# Designing an antibody Fv against a Campylobacterota HPt domain

The target is an HPt (histidine phosphotransfer) domain-containing protein from Campylobacterota, and the sequence may cover just one domain. The binding site spans two helices and the strand and loop between them.

Target sequence: MLREILRDNLDELLLAIQKIARAFEIVQGQYVDAEDINQIKRMIHSLKGSLQAIGMHDEAAAAIELEEEIFRFLNNTGDKGIYIGKEEVNGWFTRLNAIEFSLKGYMF

Starting heavy chain (HC) and light chain (LC) variable domains: VH: EVQLQQSGAELVKPGSSVKISCKTSGDTITRSTMNWVKQSHGKSLEWIGNIRLRSGIIRYNQKFKGKATLTVDKSSSTAYIQLNSLTSEDSAVYYCARLPYDISESGDEDNRYWGQGTTLTVSS VL: DIVMTQSPASLSASVGDTVTITCRASEFVNNQVTWYQQKQGGSPQLLVYAVPNLADAVPSRFSGSGSGTQFSLKINRLQPEDFGTYYCQHYFLSVIAFGGGTKLEIK

Here is the predicted structure of the unmutated complex.
């Protein structure tokens, strides 16, 4: 049952992950403000909700951690924004890729 | 009720620079982003870049980095595009526009305004 | 970056016809597609935002549809005032891409 539910939702989840990855690529090496960060945070929050709804609780917990890491970064942006370097974004990619890998692992 | 008024047509020589203005009237939206768009004669629209009016953060289309410089003067609600090292390929109509910016806010109709366009002619 | 491929590049049709213009995104863009009409001598005007939402004061004979990578603008009962050029546009995190445009000529 869980595997069947995941199969029915996997394409949509992977597209959501691809969208977040695209956002990370856009902000890498750029100044960003709270508006940019909040958009990314909302995308991850949506991914978390989708994972929870189908019972993928470990993956949802990982999405929560990613969301919280980005939220803590947001507290430092102020009105003028902040530069996002490669090292910050690489950390975000690492967490996102781990979620994707775990989802694909369930399908075997 | 928001209006975007651009500066008038420009006729300039190759190698020079030009600065086109876009003044907002009727409303000032703190989350607004001002976009600049190029339309060469008989050709499609090209996005040049945008600037956030509050933070001053700029995004450029990579094609226009070095060619265009975007600025904003918050006190006069005026955005500017400066185009440098002009050639005949820069001849076009240039638009400022407030366009949709956030996927989670469908129905944001306040960000749909275009200026009237500014014709730039670069001729020897 | 996302490329928006619009087709056809030009289209001739008679008053009263129904026409469909398509726009294909190079990647998944969900419903983040906007359609504009540009009449000769004018600025682009909003028709559809965040597909399929119709902008205020736009006649109901216009409709936008699609999701993901494939999008369409449909014009029913084509009127003489509908001639002009139509553009699709994608936006994401303040990055914008336009389609190449479709020139609609009325016979």
């Amino acid at each position: 049952m869980l595997r069947e539910i995941l199969r029915d939702n996997l394409d949509e989840l992977l597209l959501a992950i691809q969208k977040i990855a695209r956002a990370f690529e856009i902000v890498q090496g750029q100044y960003v403000d709270a508006e940019d960060i909040n958009q990314i945070k909302r995308m991850i929050h949506s991914l978390k909700g989708s994972l929870q709804a189908i019972g993928m609780h470990d993956e949802a917990a990982a999405a929560i951690e990613l969301e919280e890491e980005i939220f803590r970064f947001l507290n430092n942006t102020g009105d003028k924004g902040i530069y996002i370097g490669k090292e910050e974004v690489n950390g975000w990619f690492t967490r996102l890729n781990a979620i994707e890998f775990s989802l694909k692992g369930y399908m075997f | 009720e928001v209006q975007l008024q651009q500066s008038g047509a420009e006729l300039v020589k190759p190698g020079s620079s030009v600065k086109i203005s876009c003044k907002t009237s009727g409303d000032t939206i703190t989350r607004s982003t001002m976009n600049w768009v190029k339309q060469s004669h008989g050709k499609s629209l090209e996005w040049i870049g945008n600037i956030r009016l509050r933070s001053g953060i700029i995004r450029y289309n990579q094609k226009f980095k070095g060619k265009a410089t975007l600025t904003v003067d918050k006190s006069s609600s005026t955005a500017y595009i400066q185009l440098n090292s002009l050639t005949s390929e820069d001849s076009a109509v240039y638009y400022c526009a407030r366009l949709p910016y956030d996927i989670s806010e469908s129905g944001d109709e306040d960000n749909r305004y275009w200026g009237q366009g500014t014709t730039l002619t670069v001729s020897s | 970056d996302i490329v928006m491929t619009q087709s056809p590049a030009s289209l001739s049709a008679s008053v009263g016809d129904t026409v469909t213009i398509t726009c294909r995104a190079s990647e998944f863009v969900n419903n983040q597609v906007t359609w504009y009409q540009q009449k000769q001598g004018g600025s682009p005007q909003l028709l559809v935002y965040a597909v399929p939402n119709l902008a205020d004061a736009v006649p109901s004979r216009f409709s936008g549809s699609g999701s993901g990578t494939q999008f369409s603008l449909k014009i029913n009962r084509l009127q003489p005032e509908d001639f002009g050029t139509y553009y699709c546009q994608h936006y994401f995190l303040s990055v914008i891409a336009f389609g190449g445009g479709t020139k609609l000529e009325i016979k």

Numbering is sequential along each chain. Binder residues carry HC or LC, and residues without a prefix belong to the target. All structures and binding outcomes here are computed, not measured.

Initially, CDR-H2 lies against Y31, V32, D33 and D36, CDR-H3 sits near E35 and R42, and the light chain covers the helical surface around R22 and I26. Each round is compared with the baseline, the best design so far.

## Round 1: HC R to L at position 52, LC F to L at position 92

This pair ranks far worse than the starting design. In the baseline, HC R52 in CDR-H2 forms salt bridges with D33 and D36, while LC F92 in CDR-L3 rests against K19, R22, A23, I26 and M43. Leucine has neither the charge of one nor the broad ring of the other. The variant cannot be placed reliably, so its contacts are unknown.

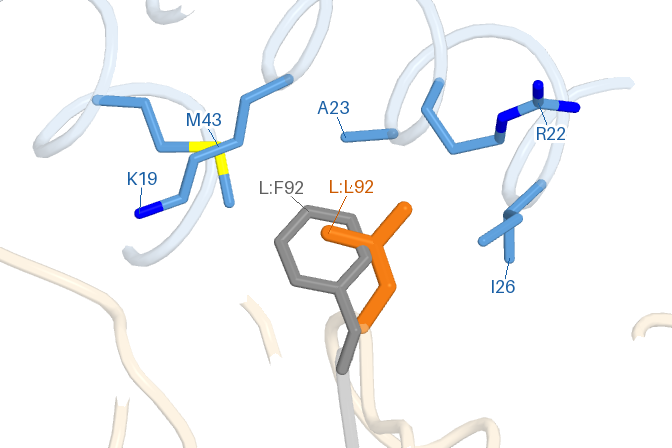
LC F to L at position 92 near K19, R22, A23, I26 and M43, with the old side chain gray, the new one orange and target residues blue. These views use one predicted model apiece and draw its polar contacts as dashes; the text follows the consensus of the predictions, so the two can differ.

## Round 2: HC Y to E at position 101, HC I to N at position 103

These CDR-H3 replacements come out ahead in the prediction. HC Y101 lay against E35, and HC I103 grazed K19 and M43. Neither new side chain holds a steady contact, so the gain has no direct explanation, although polar residues may suit exposed loop positions. Both enter the baseline.

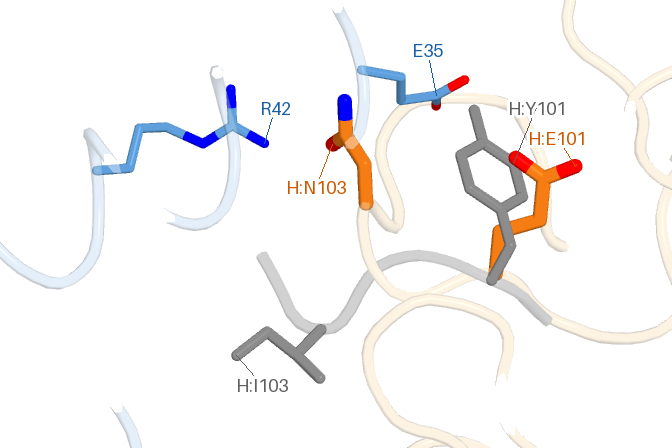
HC Y to E at position 101 and I to N at position 103 near E35 and R42, with the old binder laid onto the new pose.

## Round 3: HC R to Y at position 31, HC D to E at position 102

Together these are predicted to be neutral. In CDR-H1, HC R31 gives up a salt bridge with E35, which the tyrosine only brushes. In CDR-H3, HC D102 lay against Q39, whereas the longer glutamate pairs with K19. The lost and gained bridges may cancel, and the baseline stays.

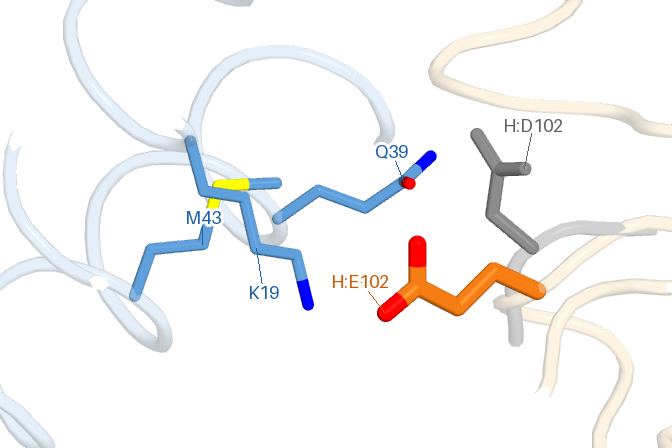
HC D to E at position 102, with K19, Q39 and M43.

## Round 4: HC T to S at position 33, HC R to G at position 52

Predicted binding is much weaker, and no dependable pose emerges. HC T33 in CDR-H1 had no steady contact to lose. HC R52 bridged D33 and D36 and lay against E35, so removing its side chain from this acidic patch is the likelier cause.

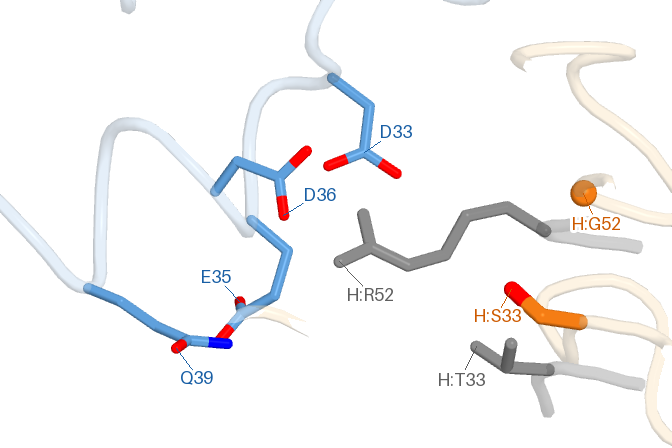
HC R to G at position 52 and T to S at position 33, with D33, E35, D36 and Q39.

## Round 5: LC F to Y at position 28, LC H to Q at position 90

The variant ranks worse. In CDR-L1, tyrosine lies against L15 just as LC F28 did. In CDR-L3, the hydrogen bond from LC H90 to R22 disappears, and glutamine hardly reaches that residue. This loss may explain the result, though the tyrosine could contribute.

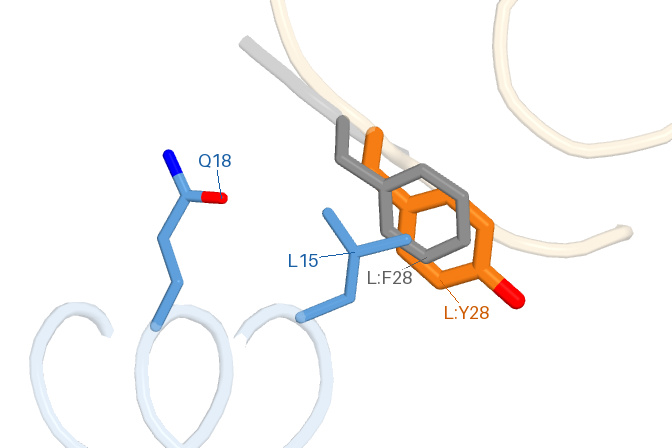
LC F to Y at position 28, with L15 and Q18.

## Round 6: HC R to S at position 52, HC I to L at position 58

This CDR-H2 pair comes out far behind in the prediction. HC position 58 only skims Q30 with either side chain. Serine at HC position 52, short and uncharged, keeps no steady contact, which points to the missing salt bridges with D33 and D36.

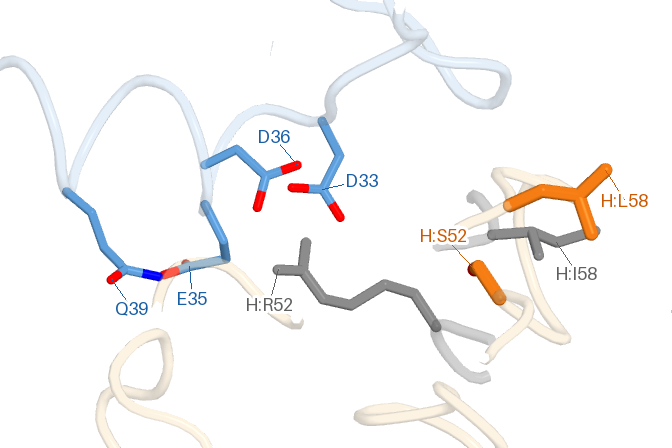
HC R to S at position 52 and I to L at position 58, with D33, E35, D36 and Q39.

## Round 7: HC R to T at position 52, HC N to D at position 103

The combination is predicted to be harmful. Threonine merely grazes D33 where arginine formed salt bridges, and nearby HC S55 loses its hydrogen bond to D33. HC N103 had no steady partner, but aspartate puts a negative charge close to E35. Both replacements plausibly worsen the charge match with the acidic patch.

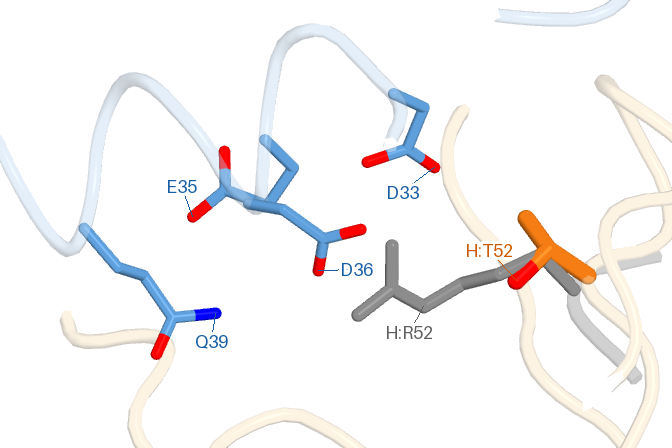
HC R to T at position 52, with D33, E35, D36 and Q39.

## Round 8: HC N to I at position 103, LC F to G at position 92

This design ranks far worse and has no reliable pose. HC position 103, which made no steady contact, returns to its original isoleucine. Glycine at LC position 92 removes the ring that covered the surface from K19 to I26 and reached M43. That lost packing is probably the larger cost.

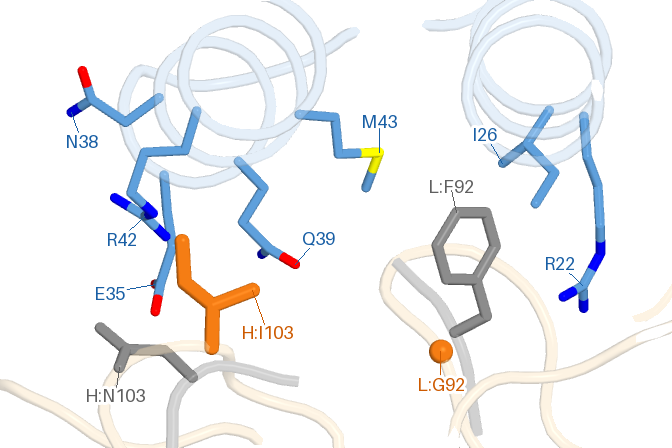
HC N to I at position 103 and LC F to G at position 92, laid onto the earlier design's pose, with R22, I26, E35, Q39, R42 and M43.

## Round 9: HC R to Y at position 52, LC Q to E at position 32

Predicted binding is weaker. Tyrosine lies against D33 and D36 and hydrogen-bonds to D36, but cannot form arginine's salt bridges. HC R59 also loses its hydrogen bond to the Y31 backbone. In CDR-L1, glutamate turns a faint contact with K19 into a salt bridge, which apparently does not make up for these losses.

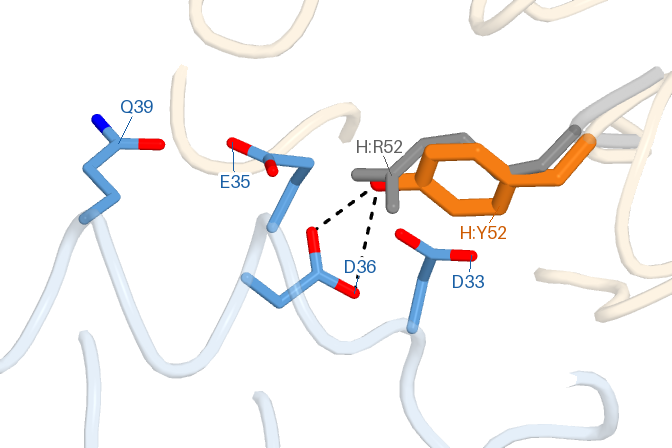
HC R to Y at position 52, with D33, E35, D36 and Q39.

## Round 10: LC F to H at position 92, LC L to I at position 93

These CDR-L3 replacements are predicted to be deleterious. Histidine keeps the partners of LC F92 and adds hydrogen bonds to the K19 and A23 backbone. Isoleucine, like LC L93, meets A23, I26 and Q39, but exchanges I40 for M43. Framework residue LC I2 also leaves R22. The new hydrogen bonds may not repay burying a more polar ring, or the branched isoleucine may fit less well.

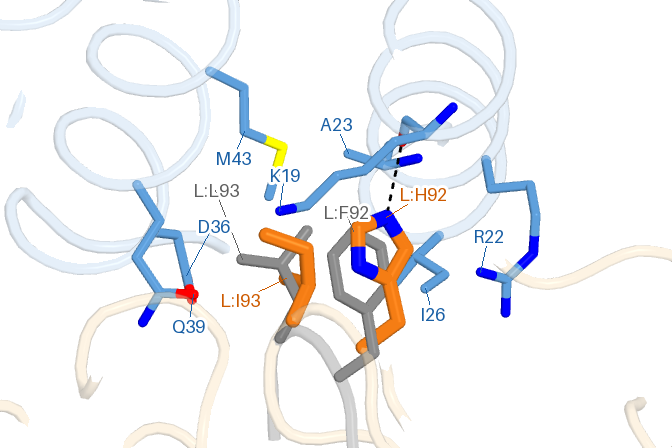
LC F to H at position 92 and L to I at position 93, with K19, R22, A23, I26, Q39 and M43.

## Round 11: HC R to Y at position 52, LC L to T at position 93

The pair ranks far worse, and its pose is uncertain. HC position 52 again loses its charge, while a smaller, polar residue replaces the leucine that lay against A23, I26, Q39 and I40. The drop exceeds that of round 9, which had the same tyrosine. This suggests a cost from threonine, although the helpfulness of round 9's LC glutamate is unknown.

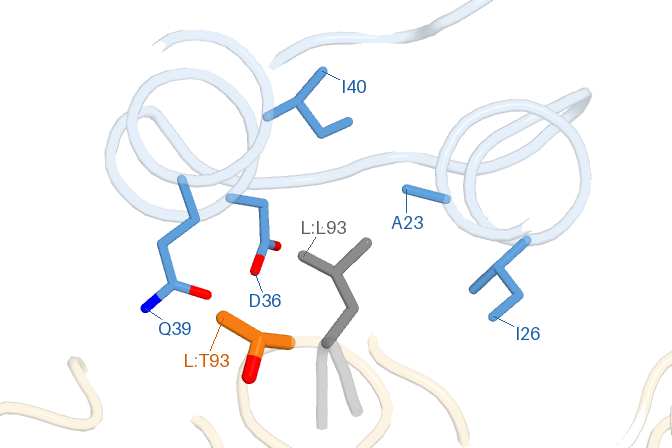
LC L to T at position 93, with A23, I26, D36, Q39 and I40.

## Round 12: HC R to T at position 59, LC F to L at position 92

Predicted binding is far weaker. HC R59 in CDR-H2 bonded to the Y31 backbone and paired with D36, whereas threonine holds no steady contact. HC R52 also loses its bridge to D33. Leucine at LC position 92 retains K19, R22 and I26 but gives up A23 and M43, though LC L93 picks up M43. Both sides of the interface change, so either replacement could be responsible.

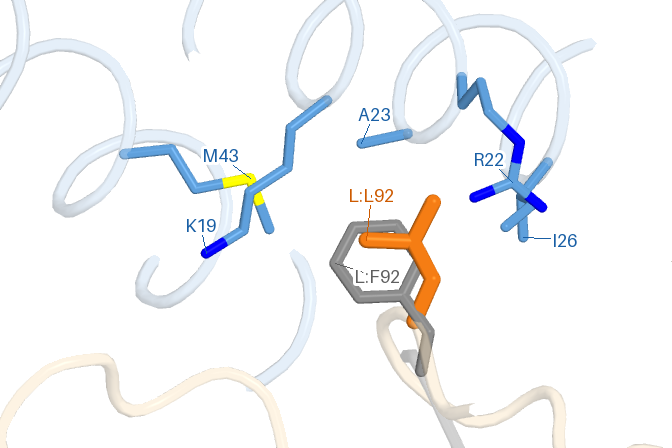
LC F to L at position 92, with K19, R22, A23, I26 and M43.

## Round 13: HC R to L at position 52, LC L to D at position 93

This variant comes out far behind, with no trustworthy predicted pose. A nonpolar side chain replaces the arginine serving D33 and D36, and a charged one replaces the leucine beside A23, I26 and I40. Each appears mismatched to its surroundings.

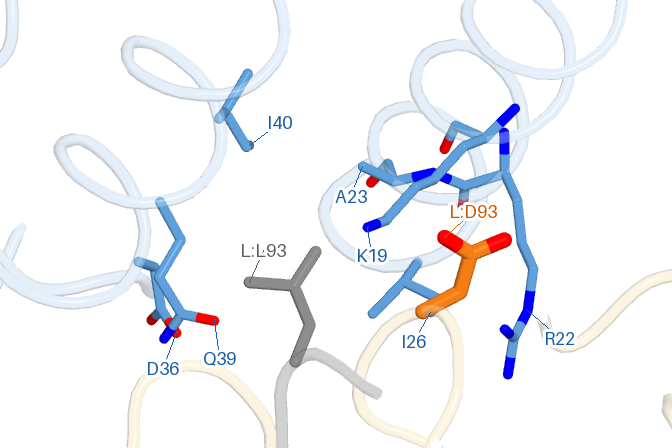
LC L to D at position 93, laid onto the earlier design's pose, with A23, I26, D36, Q39 and I40.

## Round 14: HC I to V at position 57, LC N to D at position 30

The two are predicted to be beneficial together. In CDR-H2, the smaller valine keeps isoleucine's contacts with V32 and D33 but leaves Y31, and HC R54 gains a salt bridge with D79. In CDR-L1, LC N30 had no steady contact, while aspartate just reaches the positively charged K19. A slight resettling of CDR-H2 or a better charge match could account for the gain. Both replacements join the baseline.

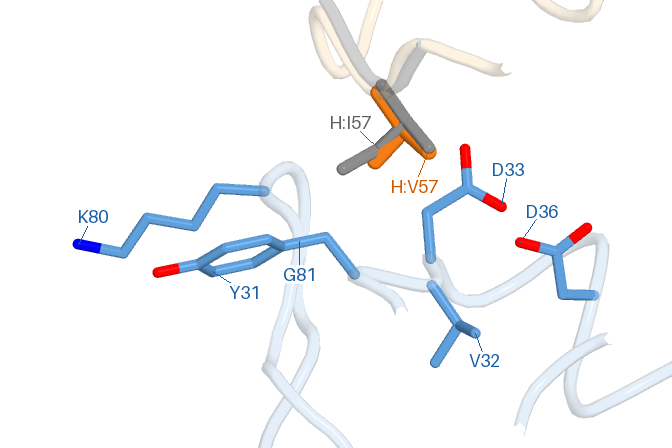
HC I to V at position 57, with Y31, V32, D33, D36, K80 and G81.

## Round 15: HC R to K at position 52, LC L to Y at position 93

This pair ranks far worse than the new baseline. Lysine keeps the bridges to D33 and D36 and adds one to E35. Tyrosine keeps leucine's partners, reaches V27 and D36, and hydrogen-bonds to the D36 backbone. HC N103 also gains a hydrogen bond to R42. These richer contacts do not explain the loss. Tyrosine may crowd the site, or lysine may lack the geometry of arginine's flat, charged end.

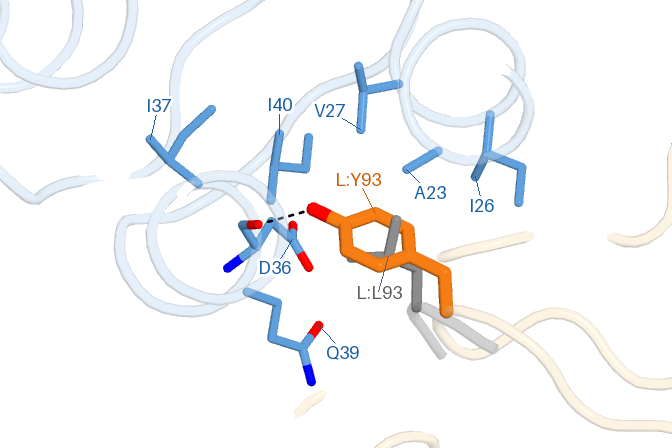
LC L to Y at position 93, with A23, I26, V27, D36, Q39 and I40.

## Round 16: LC H to F at position 90, LC L to G at position 93

The replacements are predicted to be very harmful. Phenylalanine cannot make histidine's hydrogen bond to R22 and scarcely touches it. Glycine abandons A23, I26 and I40, leaving only a faint contact with Q39. A new hydrogen bond from the LC F28 backbone to R22 apparently cannot compensate.

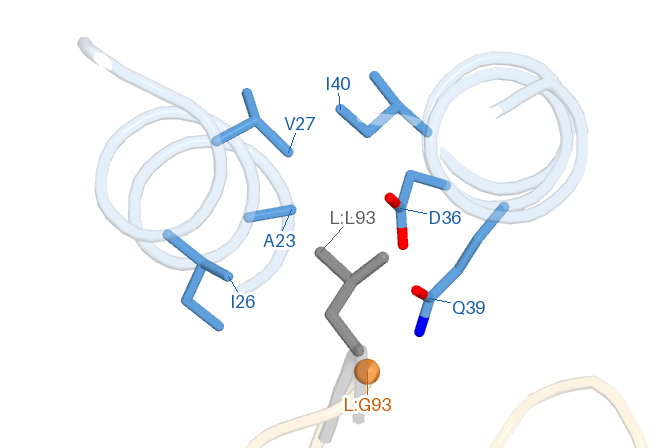
LC L to G at position 93, with A23, I26, V27, D36, Q39 and I40.

## Round 17: LC H to W at position 90, LC L to H at position 93

Predicted binding is much weaker. Tryptophan loses the hydrogen bond to R22 and only brushes it, although LC E27 gains a salt bridge there. Histidine at LC position 93 retains leucine's partners, reaches D36 and hydrogen-bonds to Q39. The lost bond at LC position 90, or a polar ring among nonpolar neighbors, may outweigh these additions.

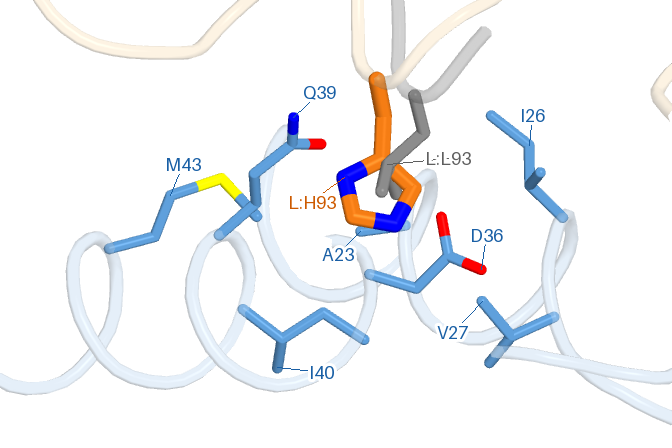
LC L to H at position 93, with A23, I26, V27, D36, Q39, I40 and M43.

## The resulting design

The best design is the one from round 14, which ranks better than the start and has a confidently predicted interface. It carries HC Y to E at position 101, HC I to N at position 103, HC I to V at position 57 and LC N to D at position 30.

Final sequence: VH: EVQLQQSGAELVKPGSSVKISCKTSGDTITRSTMNWVKQSHGKSLEWIGNIRLRSGVIRYNQKFKGKATLTVDKSSSTAYIQLNSLTSEDSAVYYCARLPEDNSESGDEDNRYWGQGTTLTVSS VL: DIVMTQSPASLSASVGDTVTITCRASEFVDNQVTWYQQKQGGSPQLLVYAVPNLADAVPSRFSGSGSGTQFSLKINRLQPEDFGTYYCQHYFLSVIAFGGGTKLEIK

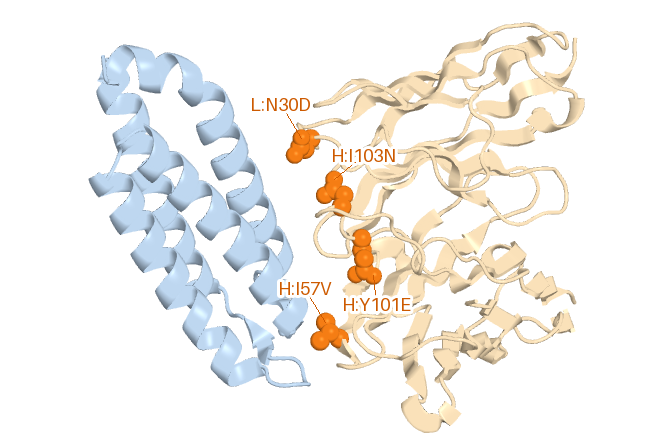
The final complex, with the target pale blue, the binder pale orange and side chains that differ from the start shown as orange spheres.

## What this target wants from a binder

Because every round pairs two replacements, preferences at single positions remain inferences. At the acidic patch, the predictions favor arginine at HC position 52 for D33 and D36, and at HC position 59 for D36 and the Y31 backbone. Every design replacing either ranks worse, even with lysine at HC position 52. Around them, HC S55 bonds to D33, HC V57 lies against V32 and D33, and HC R54 pairs with D79.

On the helices, the predictions favor a nonpolar aromatic ring, phenylalanine, at LC position 92 and leucine at LC position 93, together covering A23, I26, I40 and M43. Histidine at LC position 90 supplies a hydrogen bond to R22, while LC I2, LC F28 and LC V95 add packing on R22, L15 and I26, respectively.

The predicted gains come from the margins: polar residues at HC positions 101 and 103, and a smaller HC residue 57 paired with an acid near K19. The predictions argue against removing the CDR-H2 arginines at positions 52 and 59, or changing the size or polarity of the central CDR-L3 side chains, even when a replacement adds hydrogen bonds.